# Shaping a nanobody against a Bacillaceae ABM domain

The target is an ABM domain-containing protein from Bacillaceae. Its binding site spans a helical surface and neighbouring strands, where hydrophobic side chains lie among polar and charged ones.

Target sequence: MIRVVAKGRLKPGVRVEDYVILAKELVAETRKEKGCLSYALHEEINDPAILTMIEEWVNEEALEQHNQSVHVLKIVPELRKLRESIEVNIYREVN

Starting nanobody (VHH): ELQLVESGGGLVQAGGSLTVSCAASGFPVSGFYLGWSRQAPGKERELVAAIDIFGKTNYADTVKGRFTISRDNAKNTLYLQMNSLKPEDTAMYYCAANEPVGDVMRLSFYAYWGQGTQVTVSG

Co-folded model of the target and the binder:
Amino acid sequence: MIRVVAKGRLKPGVRVEDYVILAKELVAETRKEKGCLSYALHEEINDPAILTMIEEWVNEEALEQHNQSVHVLKIVPELRKLRESIEVNIYREVN
Amino acid sequence: ELQLVESGGGLVQAGGSLTVSCAASGFPVSGFYLGWSRQAPGKERELVAAIDIFGKTNYADTVKGRFTISRDNAKNTLYLQMNSLKPEDTAMYYCAANEPVGDVMRLSFYAYWGQGTQVTVSG
């Protein structure tokens, strides 16, 4: 199991709802992927400019397939235009 | 914000070795696709090496076996070790990065670029 935390900060002046509309389309398509265990957009409680995707994948192959999917290729470039920065961290559970 | 700065270029004789580095700031390299491209005078830029988020490396056929891409996550730095250098390896070498979208070996997917470091192979 692989967990991904993709923490984005919106550009000054970007409307949060414009980002959320695109991100929700990405969520809906991603949840249809066989190897997707969880995929949900989160807002930081104290900073509305921080929007984070928290993801769970069955394995590395599932995440690689996701990164090459039509919905990622279509939507992520549009999300990038709205962000000033993104931090992506990838985890395995420590037992 | 997001910056990539190459260094370590220079003049080297054919058959020699050289390592170029790329210091990243404003983001952690560990979550990104990372690559090295090069552009010789009058030619199109080409991607020669890439490393994905799991550390898997890929190379262009023209450099396979001679070049090694690596990253140091603690130093937030990408490297290209170039061995058995040939005059045709002479080029401006550029560090590149992108969020993990698409094919790690496709040049057009890279959104962030450094200014480049010159490597010149004589003889």

Numbering runs sequentially along each chain and follows no antibody scheme. All structures and outcomes are computed predictions, and experiments might show something different.

At the start, the nanobody's CDR1 rests on target strand residues I86 and E87, and CDR2 meets target E60, L63, E64 and I90. CDR3 reaches from target N67 to I86. Each variant makes swaps in the binder, starting from the best design so far.

## 1. K56R/D103T/V104P

With K56R/D103T/V104P, predicted affinity increases over the starting design. In CDR2, K56 has no steady partner, whereas R56 forms salt bridges with target E60 and E64, acids well suited to its broad, positive guanidinium group. Binder Y33 gains a hydrogen bond to target N67, while binder F54 leaves target L63. CDR3 positions 103 and 104 make no lasting contact before or after, although proline may stiffen the loop. All three swaps are kept, their contributions unresolved.

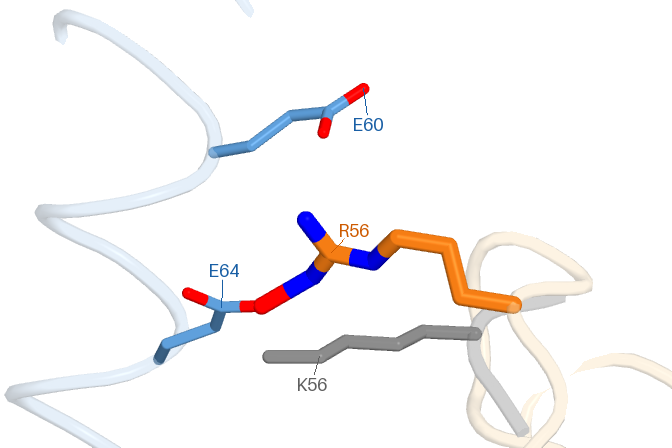
K56R, with the old side chain in gray, the new one in orange and target E60 and E64 in blue. Only one of the repeated predictions is pictured each time, with dashes for its possible hydrogen bonds; some don't hold up in repeat predictions, and the text doesn't count them.

## 2. I53N/A111W

I53N/A111W ranks higher. Binder position 53 lies against target I90 as either residue. In CDR3, A111 only grazes target R80, while tryptophan packs against it, plausibly helping because aromatic rings pair well with arginine. Binder F54 regains target L63 and binder T103 meets target Q68, but binder N98 loses its hydrogen bond to target R80. Both swaps carry forward.

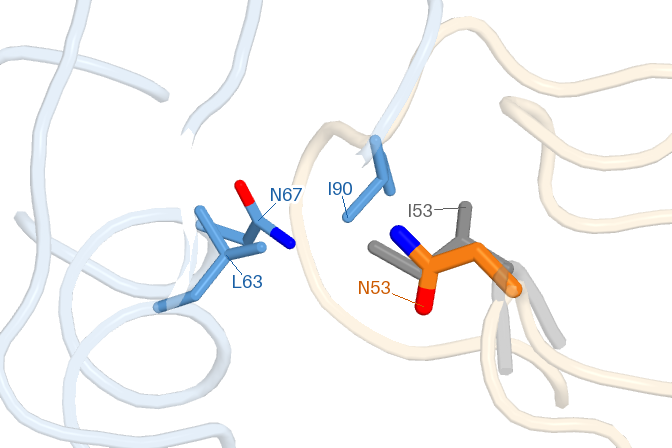
I53N beside target L63, N67 and I90.

## 3. W111Y

The W111Y variant is expected to be a stronger binder and becomes the best design so far. Tyrosine preserves the packing against target R80. Binder F27 now reaches target S85 and I86, and binder E99 shifts from target I86 to V76. The smaller ring may let the loops settle more comfortably.

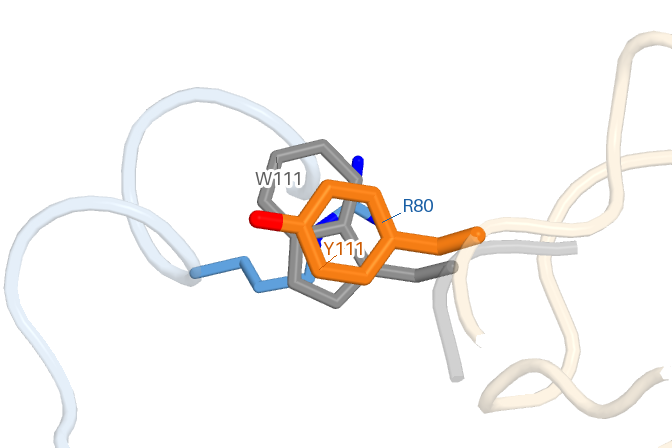
W111Y beside target R80.

## 4. F32W/N98D

F32W/N98D ranks lower and is discarded. In CDR1, W32 retains the packing on target I86 and adds a hydrogen bond to its backbone. In CDR3, D98 turns a marginal contact with target R80 into a salt bridge. Despite these gains, binder F27 leaves the strand; that loss, or placing another acid beside binder E99, may be the cost.

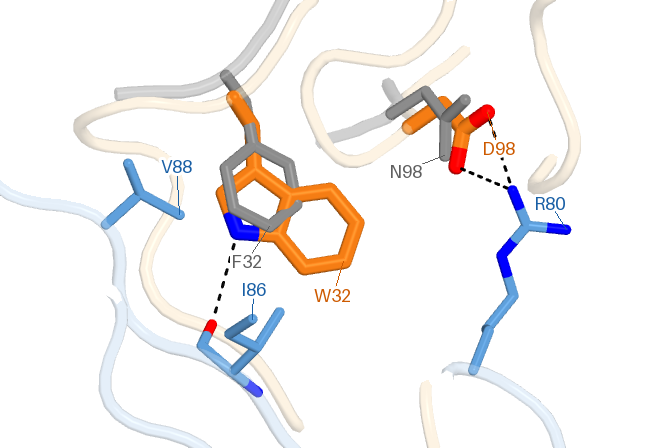
F32W/N98D with target R80, I86 and V88.

## 5. F27Y/F54M/R56F

Predicted affinity decreases sharply for F27Y/F54M/R56F, which has no reliable modelled placement. The swaps alter the CDR1 ring on target S85 and I86, remove the CDR2 ring on target E60, L63 and I90, and eliminate the charge facing target E60 and E64. The CDR2 changes are chemically larger, but none is tested alone.

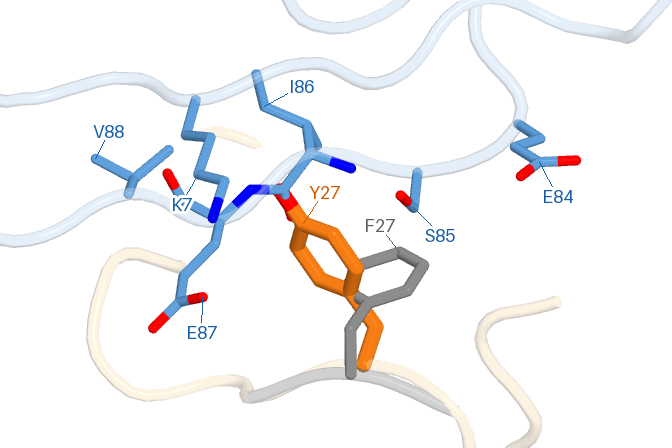
F27Y laid onto the earlier pose, near target S85, I86 and E87.

## 6. F27Y/F32W

F27Y/F32W ranks about the same and is not adopted. Both CDR1 rings keep their partners, with Y27 adding target E87, and W32 adding target V88 and a hydrogen bond to the I86 backbone. These extra contacts bring no net benefit. Their tolerance does suggest that the accompanying swaps account for the declines in variants 4 and 5.

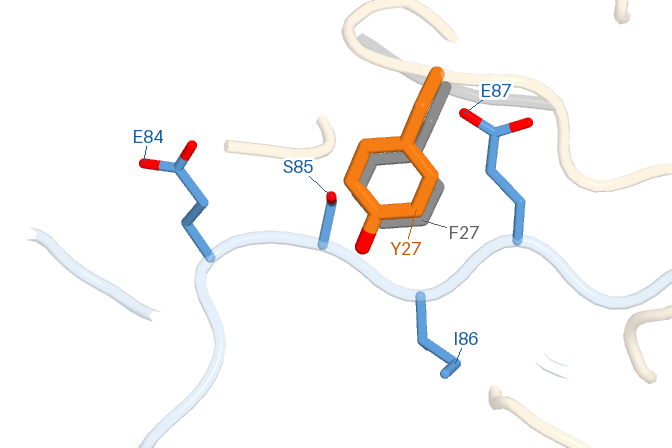
F27Y along target E84, S85, I86 and E87.

## 7. S30W/F32I/F54W

S30W/F32I/F54W is expected to be a weaker binder. In CDR1, W30 hydrogen-bonds to target N89, which serine hardly reaches, but I32 gives up target I86 and merely brushes V88. In CDR2, W54 keeps the old contacts and adds target I2. Reduced strand packing at position 32 may outweigh the gains, as may the lost bond between binder Y33 and target N67.

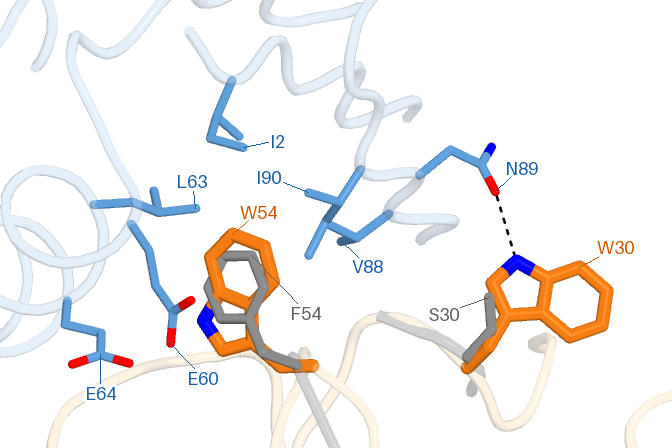
S30W/F54W with target I2, E60, L63, N89 and I90.

## 8. G31K/Y33F/N53D

G31K/Y33F/N53D ranks far lower, and its binding geometry is uncertain. Judging from the earlier pose, F33 lacks the hydroxyl that bonds to target N67. K31 and D53 would also bring charges close to hydrophobic target V88 and I90, where shedding water could be costly.

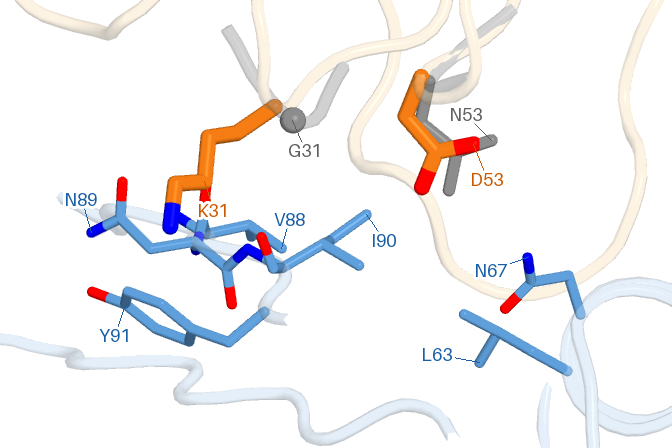
G31K/N53D overlaid on the earlier pose, with target N67, V88 and I90.

## 9. F27S/F32H/G102H

For F27S/F32H/G102H, predicted affinity decreases greatly, and no dependable complex emerges. Both CDR1 phenylalanines covering target I86 become more polar. In CDR3, histidine adds bulk where G102 makes a backbone-to-backbone hydrogen bond with target N67. Either disturbance could be responsible.

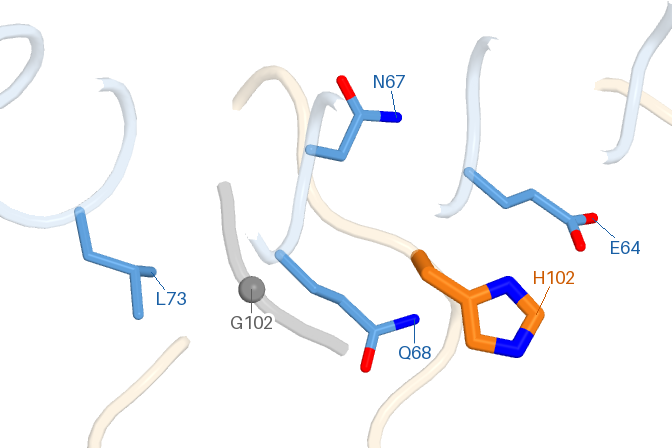
G102H laid onto the earlier pose, near target N67, Q68 and L73.

## 10. N53R/F54W/R56Y

N53R/F54W/R56Y is expected to be a much weaker binder and cannot be placed with confidence. Within CDR2, it puts a long cation by target I90, enlarges the ring on target L63 and removes the charge paired with target E60 and E64. Crowding and misplaced charge are plausible causes.

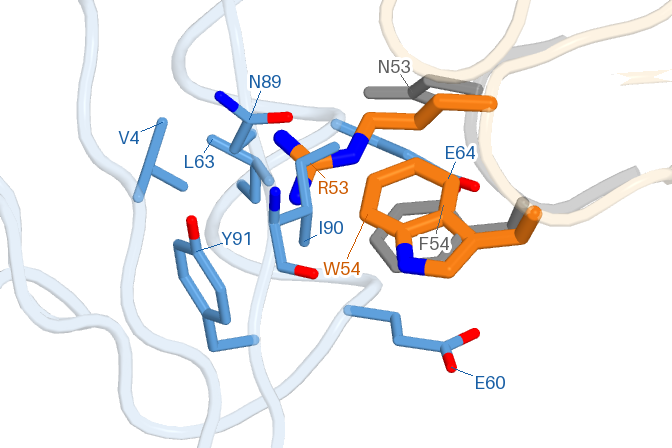
N53R/F54W superimposed on the earlier pose, with target E60, L63, E64 and I90.

## 11. F27W/F109I

F27W/F109I leaves predicted affinity essentially unchanged and is not kept. W27 extends its strand packing to target E84 and hydrogen-bonds to the I86 backbone, while I109 in CDR3 loses the contact with target L73. A gain may offset a loss, or both may matter little.

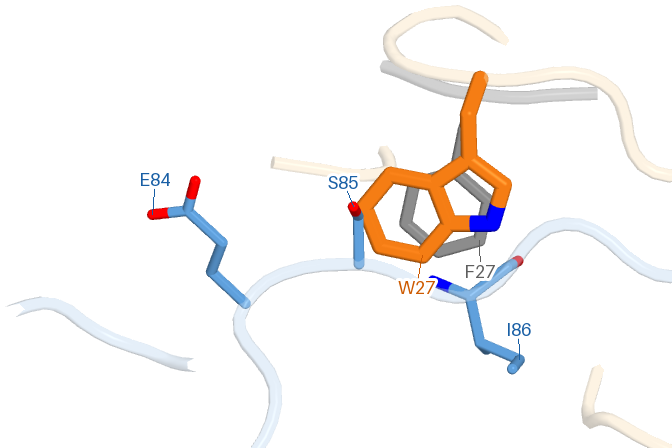
F27W beside target E84, S85 and I86.

## 12. N53I/R56K

N53I/R56K ranks level with the best design so far, which stays in place. I53 touches target L63 as well as I90, K56 loses both salt bridges, and binder F54 trades target L63 and I90 for E64. The arginine bridges therefore seem dispensable here, although isoleucine packing may compensate for them.

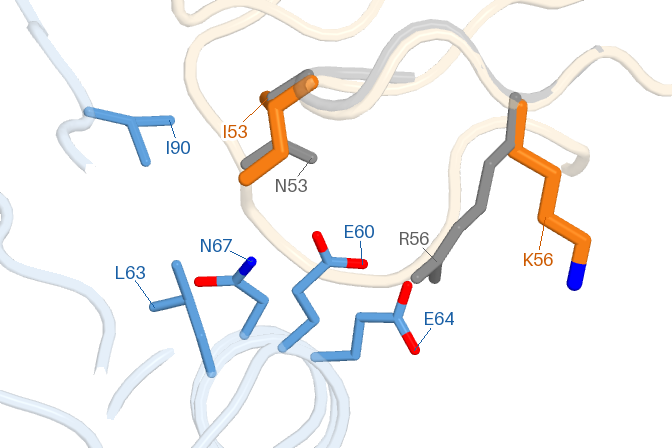
N53I/R56K with target E60, L63, E64 and I90.

## 13. N53I/P104I/Y111A

Predicted affinity decreases steeply with N53I/P104I/Y111A. Binder position 53 still meets target I90, and position 104 still lacks a steady partner. A111, however, scarcely reaches target R80, and binder F32 loses target I86. Because I53 is tolerated in variant 12, suspicion falls on the missing tyrosine ring, and possibly on a looser loop without proline.

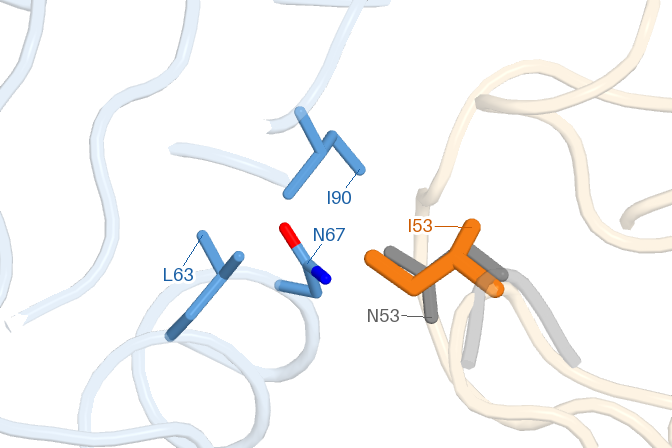
N53I beside target L63, N67 and I90.

## 14. F54K/G102P

F54K/G102P ranks much lower, with no trustworthy pose. A flexible cation replaces the ring against target E60, L63 and I90. Proline constrains the backbone and lacks an amide hydrogen, so it could disrupt the bond between binder position 102 and target N67.

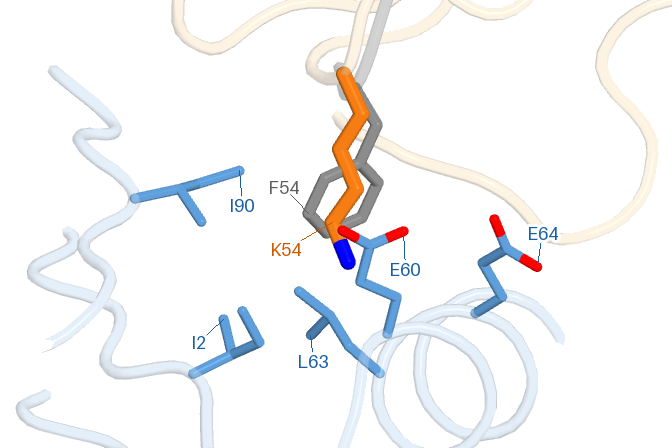
F54K overlaid on the earlier pose, near target E60, L63 and I90.

## 15. G102D

G102D alone is expected to give a far weaker binder. The backbone bond to target N67 survives, and aspartate adds packing on target L73, so the contacts do not explain the decline. Perhaps a carboxylate is poorly accommodated beside leucine, or the loop needs glycine's conformational freedom.

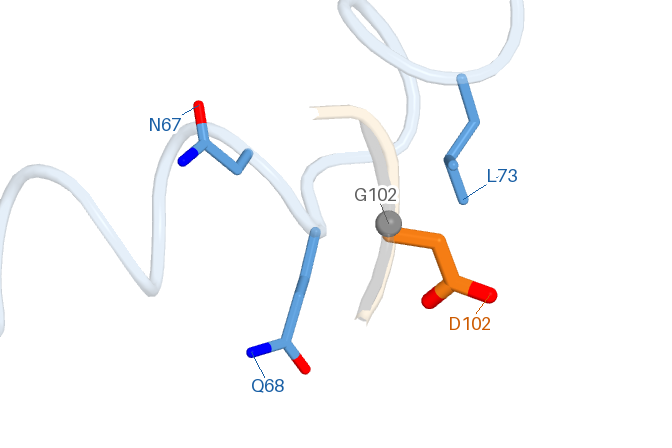
G102D with target N67, Q68 and L73.

## 16. N53F/E99N/V101L

With N53F/E99N/V101L, predicted affinity decreases markedly, and the pose is unresolved. F53 adds bulk near target I90, and neutral N99 cannot keep the salt bridge to target R83. Leucine may also overfill the space where binder V101 meets target V72, L73 and V76.

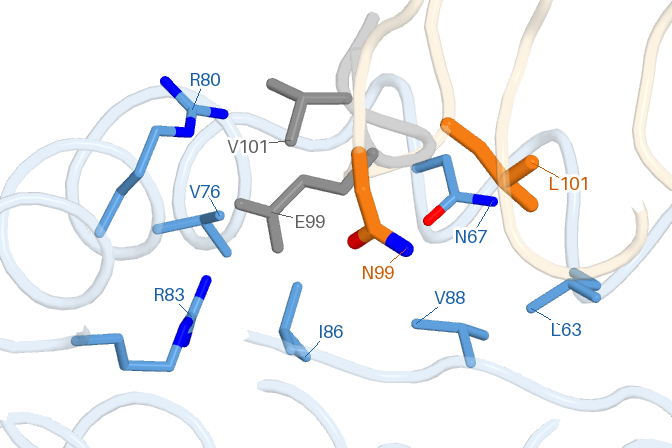
E99N/V101L laid onto the earlier pose, with target V76, R80 and R83.

## 17. F54N/E99I

F54N/E99I ranks far lower and yields no convincing placement. Small, polar asparagine is probably a poor substitute for the ring on target L63 and I90. I99 might still touch target V76 but cannot pair with R83. The two effects cannot be separated.

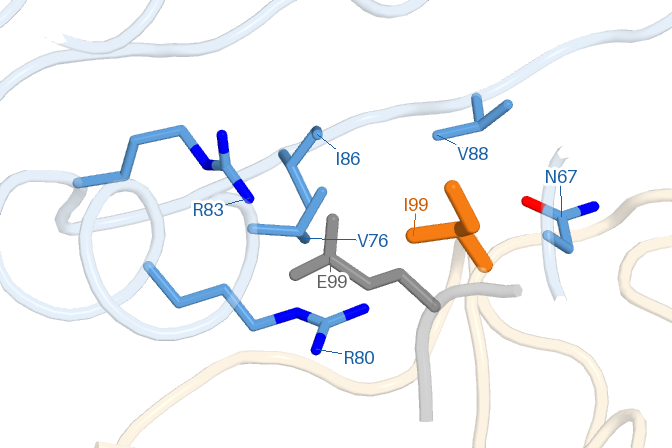
E99I superimposed on the earlier pose, near target V76, R80 and R83.

## The resulting design

The best design overall is variant 3, which carries I53N/K56R/D103T/V104P/A111Y and is expected to be a far stronger binder than the start. Its interface is predicted with confidence.

Final sequence: ELQLVESGGGLVQAGGSLTVSCAASGFPVSGFYLGWSRQAPGKERELVAAIDNFGRTNYADTVKGRFTISRDNAKNTLYLQMNSLKPEDTAMYYCAANEPVGTPMRLSFYYYWGQGTQVTVSG

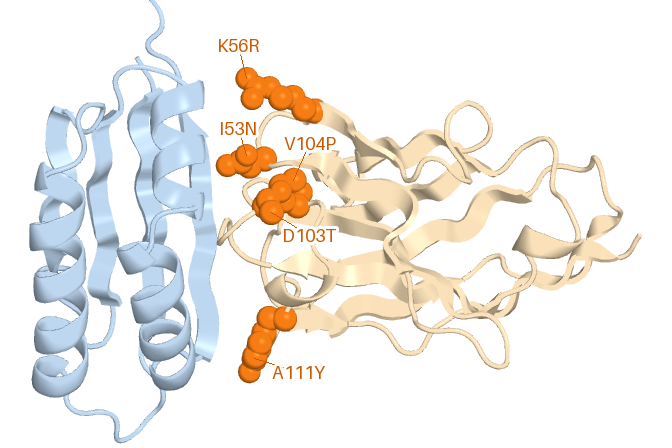
The final complex, with the target pale blue, the binder pale orange and side chains that differ from the start as orange spheres.

## What this target wants from a binder

In CDR3, the predictions favor an aromatic residue at 111 against target R80, with tyrosine ahead of tryptophan, and glycine over aspartate at 102, beside target N67. Only these two comparisons rest on single swaps. The favored loop also keeps acidic E99 opposite target R83 and compact V101 on target V72, L73 and V76.

In CDR1, the predictions favor aromatic rings at 27 and 32 over target I86, with some latitude in size, and Y33 bonding to target N67. In CDR2, they favor F54 against target L63 and I90. Binder R56 complements target E60 and E64, although lysine does about as well when paired with I53.

The predictions argue against larger side chains at binder position 102 and, less certainly because those swaps come in groups, against removing the rings at 32, 54 or 111, neutralizing 99, or placing charge at 31 or 53. Additional contacts alone do not reliably increase predicted affinity.